Q: What is the target, and where does the binder sit?

A: It is a ferredoxin domain oxidoreductase from Sphingomonadaceae. An antibody Fv is modelled against a site made mostly of loops, bordered by strands and helices. All structures and outcomes here are computed predictions, untested by experiment.

Q: Here are the sequences, numbered sequentially along each chain rather than by an antibody scheme.

Target: MVSIESEVAIITADLEVVLGGTDHNLSWSSAHSLVAVMLQADLTPPFSCLVGKCGACLCTLVEGQVSMDHNEVLDDGDIAEGYVLGCQAKPLTPNVKITFD

Starting Fv: VH: EVQLVESGGGLVQPGGSLRLSCAASGFTYSNYLSHWVRQAPGKGLEWVAYIVTKKGITDYADSVKGRFTISADTSKNTAYLQMNSLRAEDTAVYYCSRAAPSDNKDDESDYWGQGTLVTVSS VL: DIQMTQSPSSLSASVGDRVTITCRASQAIYEALAWYQQKPGKAPKLLIYAADYLQSGVPSRFSGSGSGTDFTLTISSLQPEDFATYYCQSNYDGGTFGQGTKVEIK

The two are predicted to dock like this:
Amino acid sequence: MVSIESEVAIITADLEVVLGGTDHNLSWSSAHSLVAVMLQADLTPPFSCLVGKCGACLCTLVEGQVSMDHNEVLDDGDIAEGYVLGCQAKPLTPNVKITFD
Amino acid sequence: EVQLVESGGGLVQPGGSLRLSCAASGFTYSNYLSHWVRQAPGKGLEWVAYIVTKKGITDYADSVKGRFTISADTSKNTAYLQMNSLRAEDTAVYYCSRAAPSDNKDDESDYWGQGTLVTVSS
Amino acid sequence: DIQMTQSPSSLSASVGDRVTITCRASQAIYEALAWYQQKPGKAPKLLIYAADYLQSGVPSRFSGSGSGTDFTLTISSLQPEDFATYYCQSNYDGGTFGQGTKVEIK
């Protein structure tokens, strides 16, 4: 037995997500992307490639912080303005608000 | 009552230009991915281009790069395909399509227009 | 451009048959794969997105599987309305379609 792998800690956030003018309150585990948790909740968020290349899953972070596993679309200015790729996003803070509007 | 309607097709000579429009109604989202897909008579589907509207992210099939330009006017809920330097092999029915996000899984979220015919012929 | 190769190009089947159509990408596209059905004179209809998610309104006899480069569309019990041409599409880099698979009545 020669190695120990660290796992990234699982964070669970209270998510408020606005889609089509309606607020949805979901529990969001960092084991799942924003798009995945919305699909599990019977919402249909926008997406296409699911790998951070096309930008179809673009949304705006209103409160809290998220990470993105992969991002070929958003530059530092975009991120500073609050843009997020929903197919790649994971929560970093216990409260997150996101709008697709 | 969500609809996509293509227009702007017609007969044009080689080297000519056309501008296709894809007018959408019943959509409320400003950021969306819109595709143009074409189908030559008796042939399969060929992807042409897409745009993601909020950041203006575009991509094109190799066969149309440099000749076609996709754009969108989100205030008019309309996507466009400007086609220049047209060739006989561009003859096809051109479809637009768009995803519509939904808060109800039972709602349809994939929409296609009826298609508009472009014929490039002498 | 990514090449998408479908197999077979056509097949004949009877109502009630299990039908399997495969699609191979020229490079890894992970789960960025959609399946469409098209009938003559009609626009395509999305069946499966993200390799294995069923689109709203699509019967559960349709299913998708695979990841990476090899993908499969399965119709578990073919119905009369399923005779059509089926296309895979990569959503990974652009939107390339496969050449299509025509499913005909035997």

How should I read the names?

A: Binder residues carry VH or VL, and the rest are the target's. Each design is compared with the parent sequence, the best one so far.

Q: Claim: VH K55R with VL A50I is a better predicted binder than the parent sequence. Agree or disagree?

A: Disagree; it is predicted to bind worse. In CDR-H2, arginine keeps the lysine's salt bridge to D78 and its contact with L58, but packs less against D78. In CDR-L2, isoleucine presses on F47 and L50, where alanine only grazed L50. Neither mutation can be blamed individually.

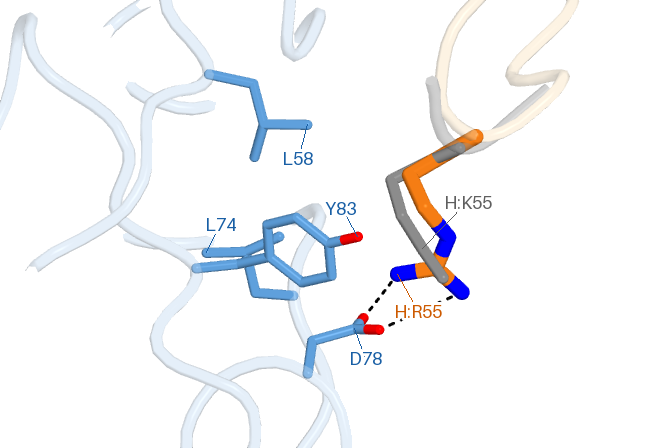
VH K55R near L58, L74, D78 and Y83, with the old side chain gray, the new one orange and target residues blue. The close-ups each come from a single predicted structure, whose polar contacts are dashed; some don't hold up in repeat predictions, and the text doesn't count them.

Q: Would you expect VL Y53W to help this binder engage the target?

A: No, predicted engagement seems unaffected. Both rings rest on the helical residue L39, and the larger one finds no further partner.

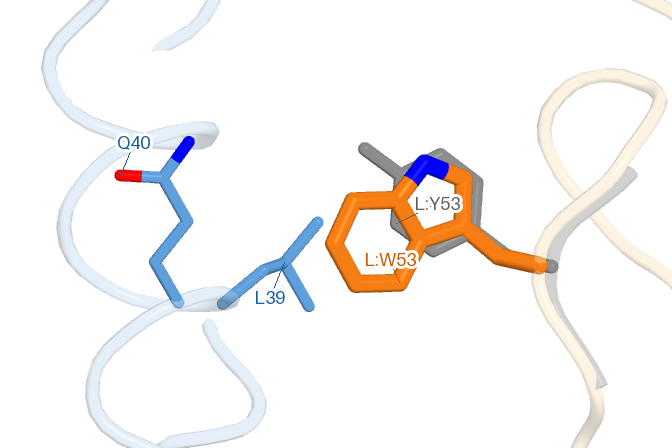
VL Y53W beside L39 and Q40.

Q: Is VH L33N expected to be affinity-enhancing or affinity-reducing?

A: Expected to be strongly reducing. This CDR-H1 leucine packs against A56. Asparagine keeps that contact and adds a hydrogen bond to the A56 backbone, but that probably cannot repay the cost of burying a polar amide in place of leucine.

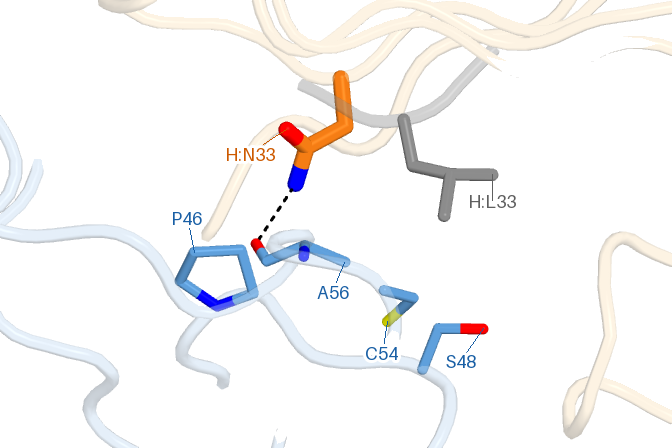
VH L33N with P46, S48, C54 and A56.

Q: Claim: VH Y29N with VH I57V improves predicted binding. Agree or disagree?

A: Agree, it is predicted to bind better, and becomes the parent sequence. VH N29 gives up the tyrosine's contacts with L19 and G20, while VH position 57 shifts from V73 to C54. VH N31 gains hydrogen bonds to the G55 and A56 backbone, and VH V52 reaches C54, although VH K55 leaves L58 and VL Y92 leaves K53. Closer seating on the C54–A56 loop may explain the gain, but neither mutation can take sole credit.

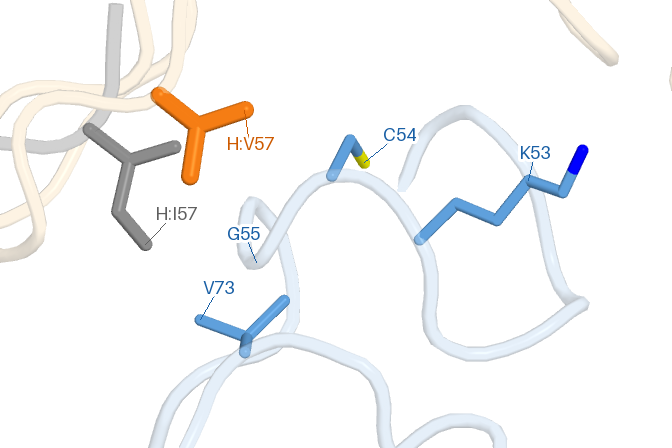
VH I57V near K53, C54, G55 and V73.

Q: Would you expect VH P101Y to help engagement?

A: No, the prediction is about unchanged. Proline and tyrosine at this CDR-H3 position both lie against P45 and P46, so the extra bulk seems to add little.

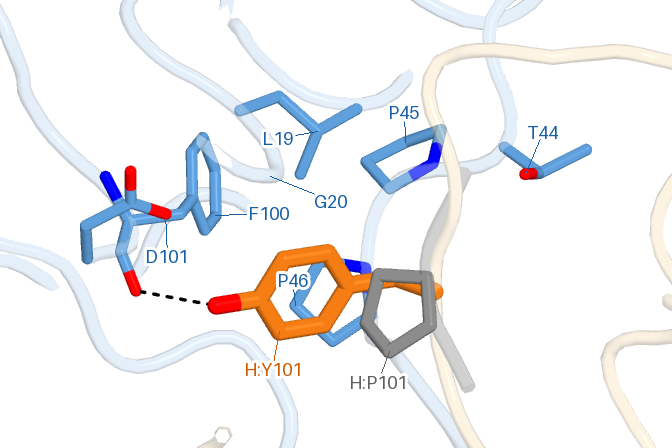
VH P101Y near target residues including T44, P45 and P46.

Q: Is VH A99W expected to enhance or reduce affinity?

A: Expected to enhance it, so it joins the parent sequence. The CDR-H3 alanine has no lasting contact. Tryptophan reaches T44, P46 and F47 and hydrogen-bonds to the P45 backbone, though VH S102 loses a hydrogen bond to T44. The large ring plausibly fills empty space beside this fairly nonpolar loop.

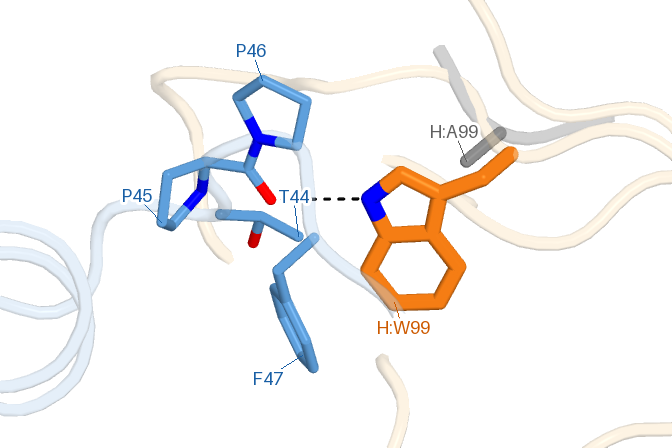
VH A99W beside T44, P45, P46 and F47.

Q: Claim: VL Y30F makes a better predicted binder. Agree or disagree?

A: Disagree; it comes out about equal. Either ring in this CDR-L1 position covers V51, suggesting that the hydroxyl is dispensable.

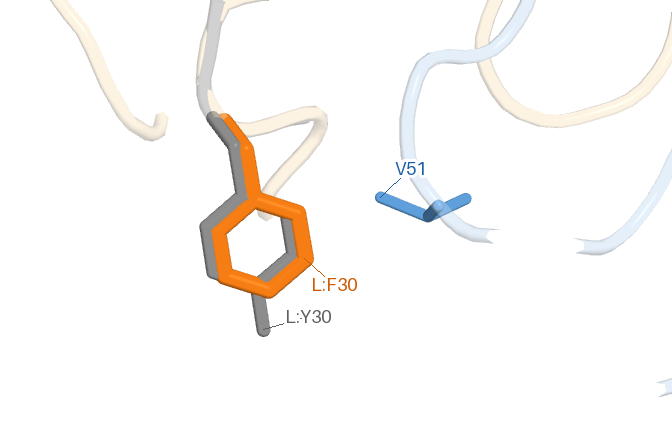
VL Y30F next to V51.

Q: Would you expect VH N31D to help engagement?

A: No, it is predicted to hinder it severely. The CDR-H1 asparagine hydrogen-bonds to the G55 backbone and touches L58. Aspartate holds neither contact, and VH K54 also loses Y83. Though similar in shape, aspartate cannot donate a side-chain hydrogen bond, and its charge is probably costly to bury.

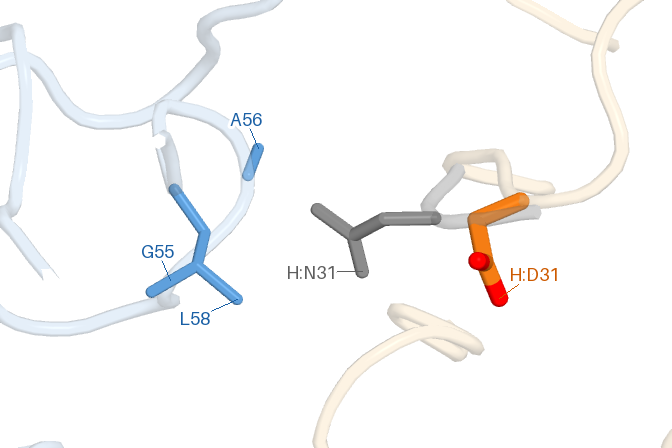
VH N31D near G55, A56 and L58.

Q: Is VL A32G expected to enhance or reduce affinity?

A: Expected to do neither. The CDR-L1 alanine sits against C49, whereas glycine merely brushes S48, C49 and L50. That methyl group apparently contributes little.

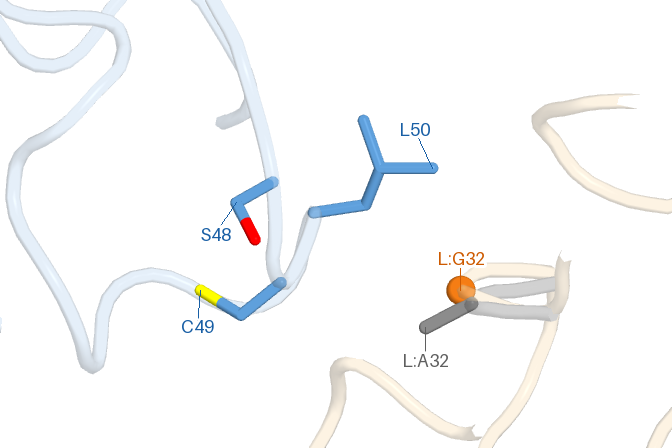
VL A32G alongside S48, C49 and L50.

Q: Claim: VH N31I improves predicted binding. Agree or disagree?

A: Disagree; it is predicted to bind worse. Isoleucine also loses G55 and L58, and the pose shifts, bringing VH Y32 and VH K54 to the backbone of target F100. Both replacements lack asparagine's amide, which suggests that its hydrogen bonding matters.

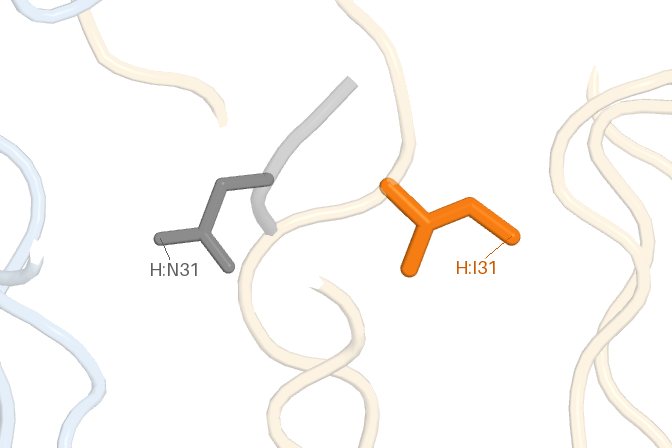
VH N31I, with the old binder laid onto the new pose and no target residue close enough to draw.

Q: Would you expect VL Y53F to help engagement?

A: No, modelled engagement stays about level. Phenylalanine meets L39 as tyrosine does, so the ring seems sufficient.

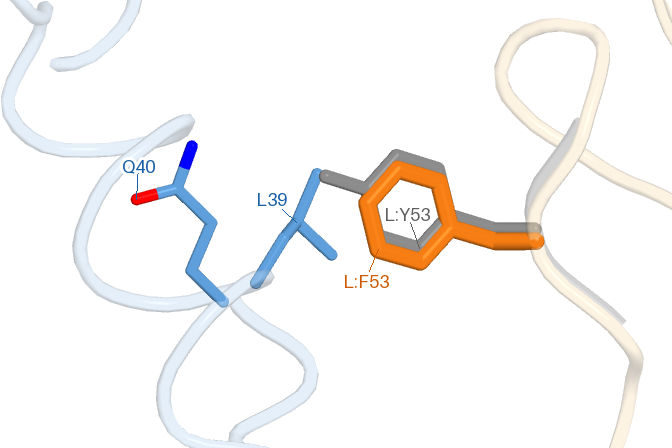
VL Y53F beside L39 and Q40.

Q: Is VH W99F expected to enhance or reduce affinity?

A: Expected to do neither. Phenylalanine keeps T44 but loses P46, F47 and the hydrogen bond to P45, while VH K55 gains packing against D78. The tryptophan's advantage over alanine may therefore come from aromatic bulk near T44 more than from its hydrogen bond. Tryptophan stays.

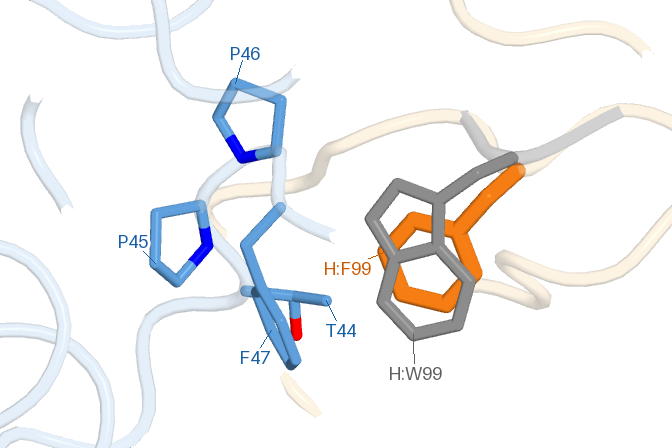
VH W99F with T44, P45, P46 and F47.

Q: Claim: VL Y53K makes a better predicted binder. Agree or disagree?

A: Disagree; predicted binding is worse. Lysine loses L39, and a new salt bridge between VL D93 and the target's own K53 does not compensate. All three aromatic residues perform alike here, so L39 appears to favor a nonpolar face over a flexible, charged chain.

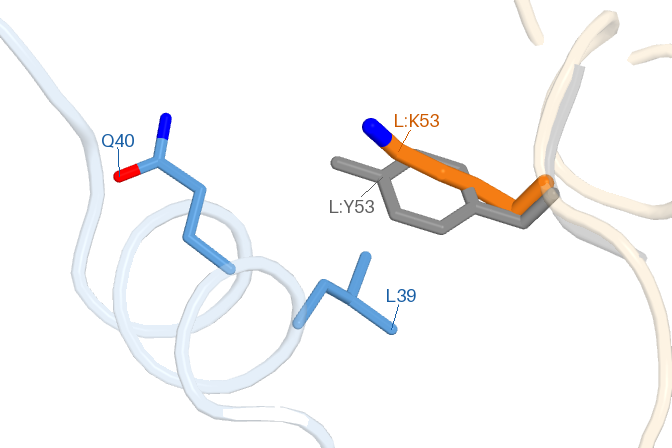
VL Y53K near L39 and Q40.

Q: Would you expect VH L33I with VH V52Y to help engagement?

A: No, they are predicted to hinder it greatly. VH position 33 moves from A56 to P46 and F47. At VH position 52, in CDR-H2, tyrosine keeps A56 but trades C54 and G55 for P46 and L58, hydrogen-bonding to the L58 backbone. VH N31 loses G55 and L58, and VH Y50 loses C54. The larger ring may push the loop out of place, but the mutations' effects cannot be separated.

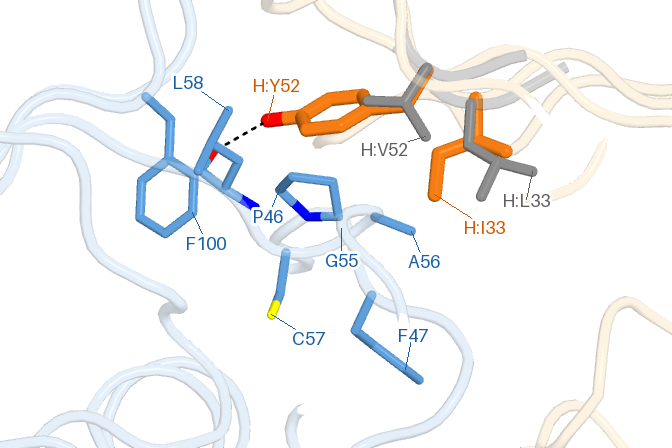
VH V52Y and VH L33I near P46, F47, G55, A56 and L58, with the old binder laid onto the new pose.

Q: Is VH V52T expected to enhance or reduce affinity?

A: Expected to enhance it, and it enters the parent sequence. Valine contacts C54, G55 and A56. Threonine keeps C54 and G55 and adds a hydrogen bond to the C54 backbone. VH L33 also gains C54, and VH V57 gains V73. A hydroxyl on a valine-sized side chain probably satisfies the backbone without crowding it.

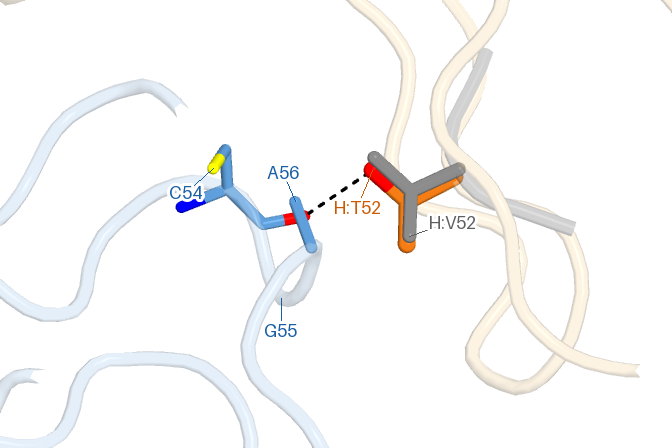
VH V52T against C54, G55 and A56.

Q: Claim: VL N91L improves predicted binding. Agree or disagree?

A: Disagree; the prediction is about equal. Both residues at this CDR-L3 position only skim S48 and C49, so polarity seems to matter little.

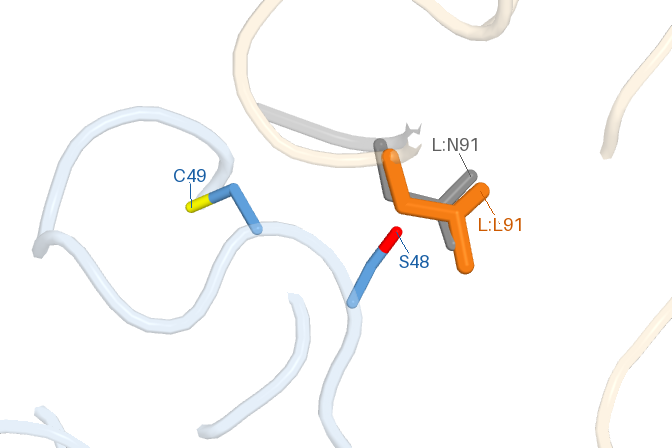
VL N91L near S48 and C49.

Q: Which design is best overall?

A: The one carrying VH Y29N, I57V, A99W and V52T, with VL unchanged. It is predicted to bind far better than the starting Fv, and its interface is modelled with confidence.

Final Fv: VH: EVQLVESGGGLVQPGGSLRLSCAASGFTNSNYLSHWVRQAPGKGLEWVAYITTKKGVTDYADSVKGRFTISADTSKNTAYLQMNSLRAEDTAVYYCSRWAPSDNKDDESDYWGQGTLVTVSS VL: DIQMTQSPSSLSASVGDRVTITCRASQAIYEALAWYQQKPGKAPKLLIYAADYLQSGVPSRFSGSGSGTDFTLTISSLQPEDFATYYCQSNYDGGTFGQGTKVEIK

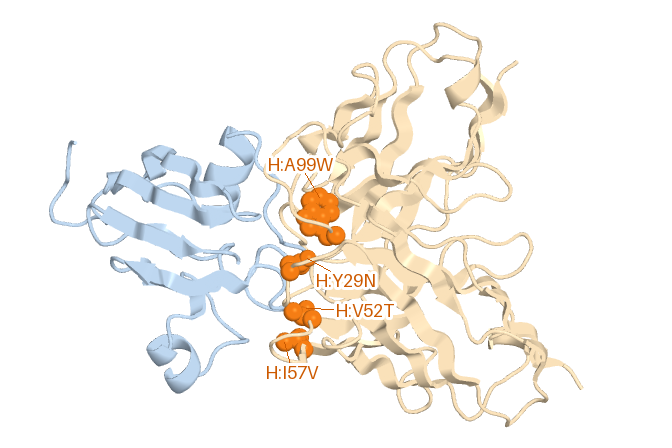
The final complex, with the target pale blue, the binder pale orange and side chains that differ from the start as orange spheres.

Q: What does this target want from a binder?

A: The predictions favor a close fit to the C54–A56 loop, with asparagine at VH 31 and threonine at VH 52 bonding to its backbone, and leucine at VH 33 packing against it. They favor a large aromatic residue at VH 99 beside the T44–F47 loop, and an aromatic ring at VL 53 over L39. The best design also keeps the VH K55 salt bridge to D78, and carries VH N29 and VH V57, which are supported only as a pair.

The predictions argue against aspartate or isoleucine at VH 31, asparagine at VH 33 and lysine at VL 53. They also disfavor VH L33I with VH V52Y, and VH K55R with VL A50I. The substitutions at VH 101 and VL 30, 32 and 91 make little predicted difference.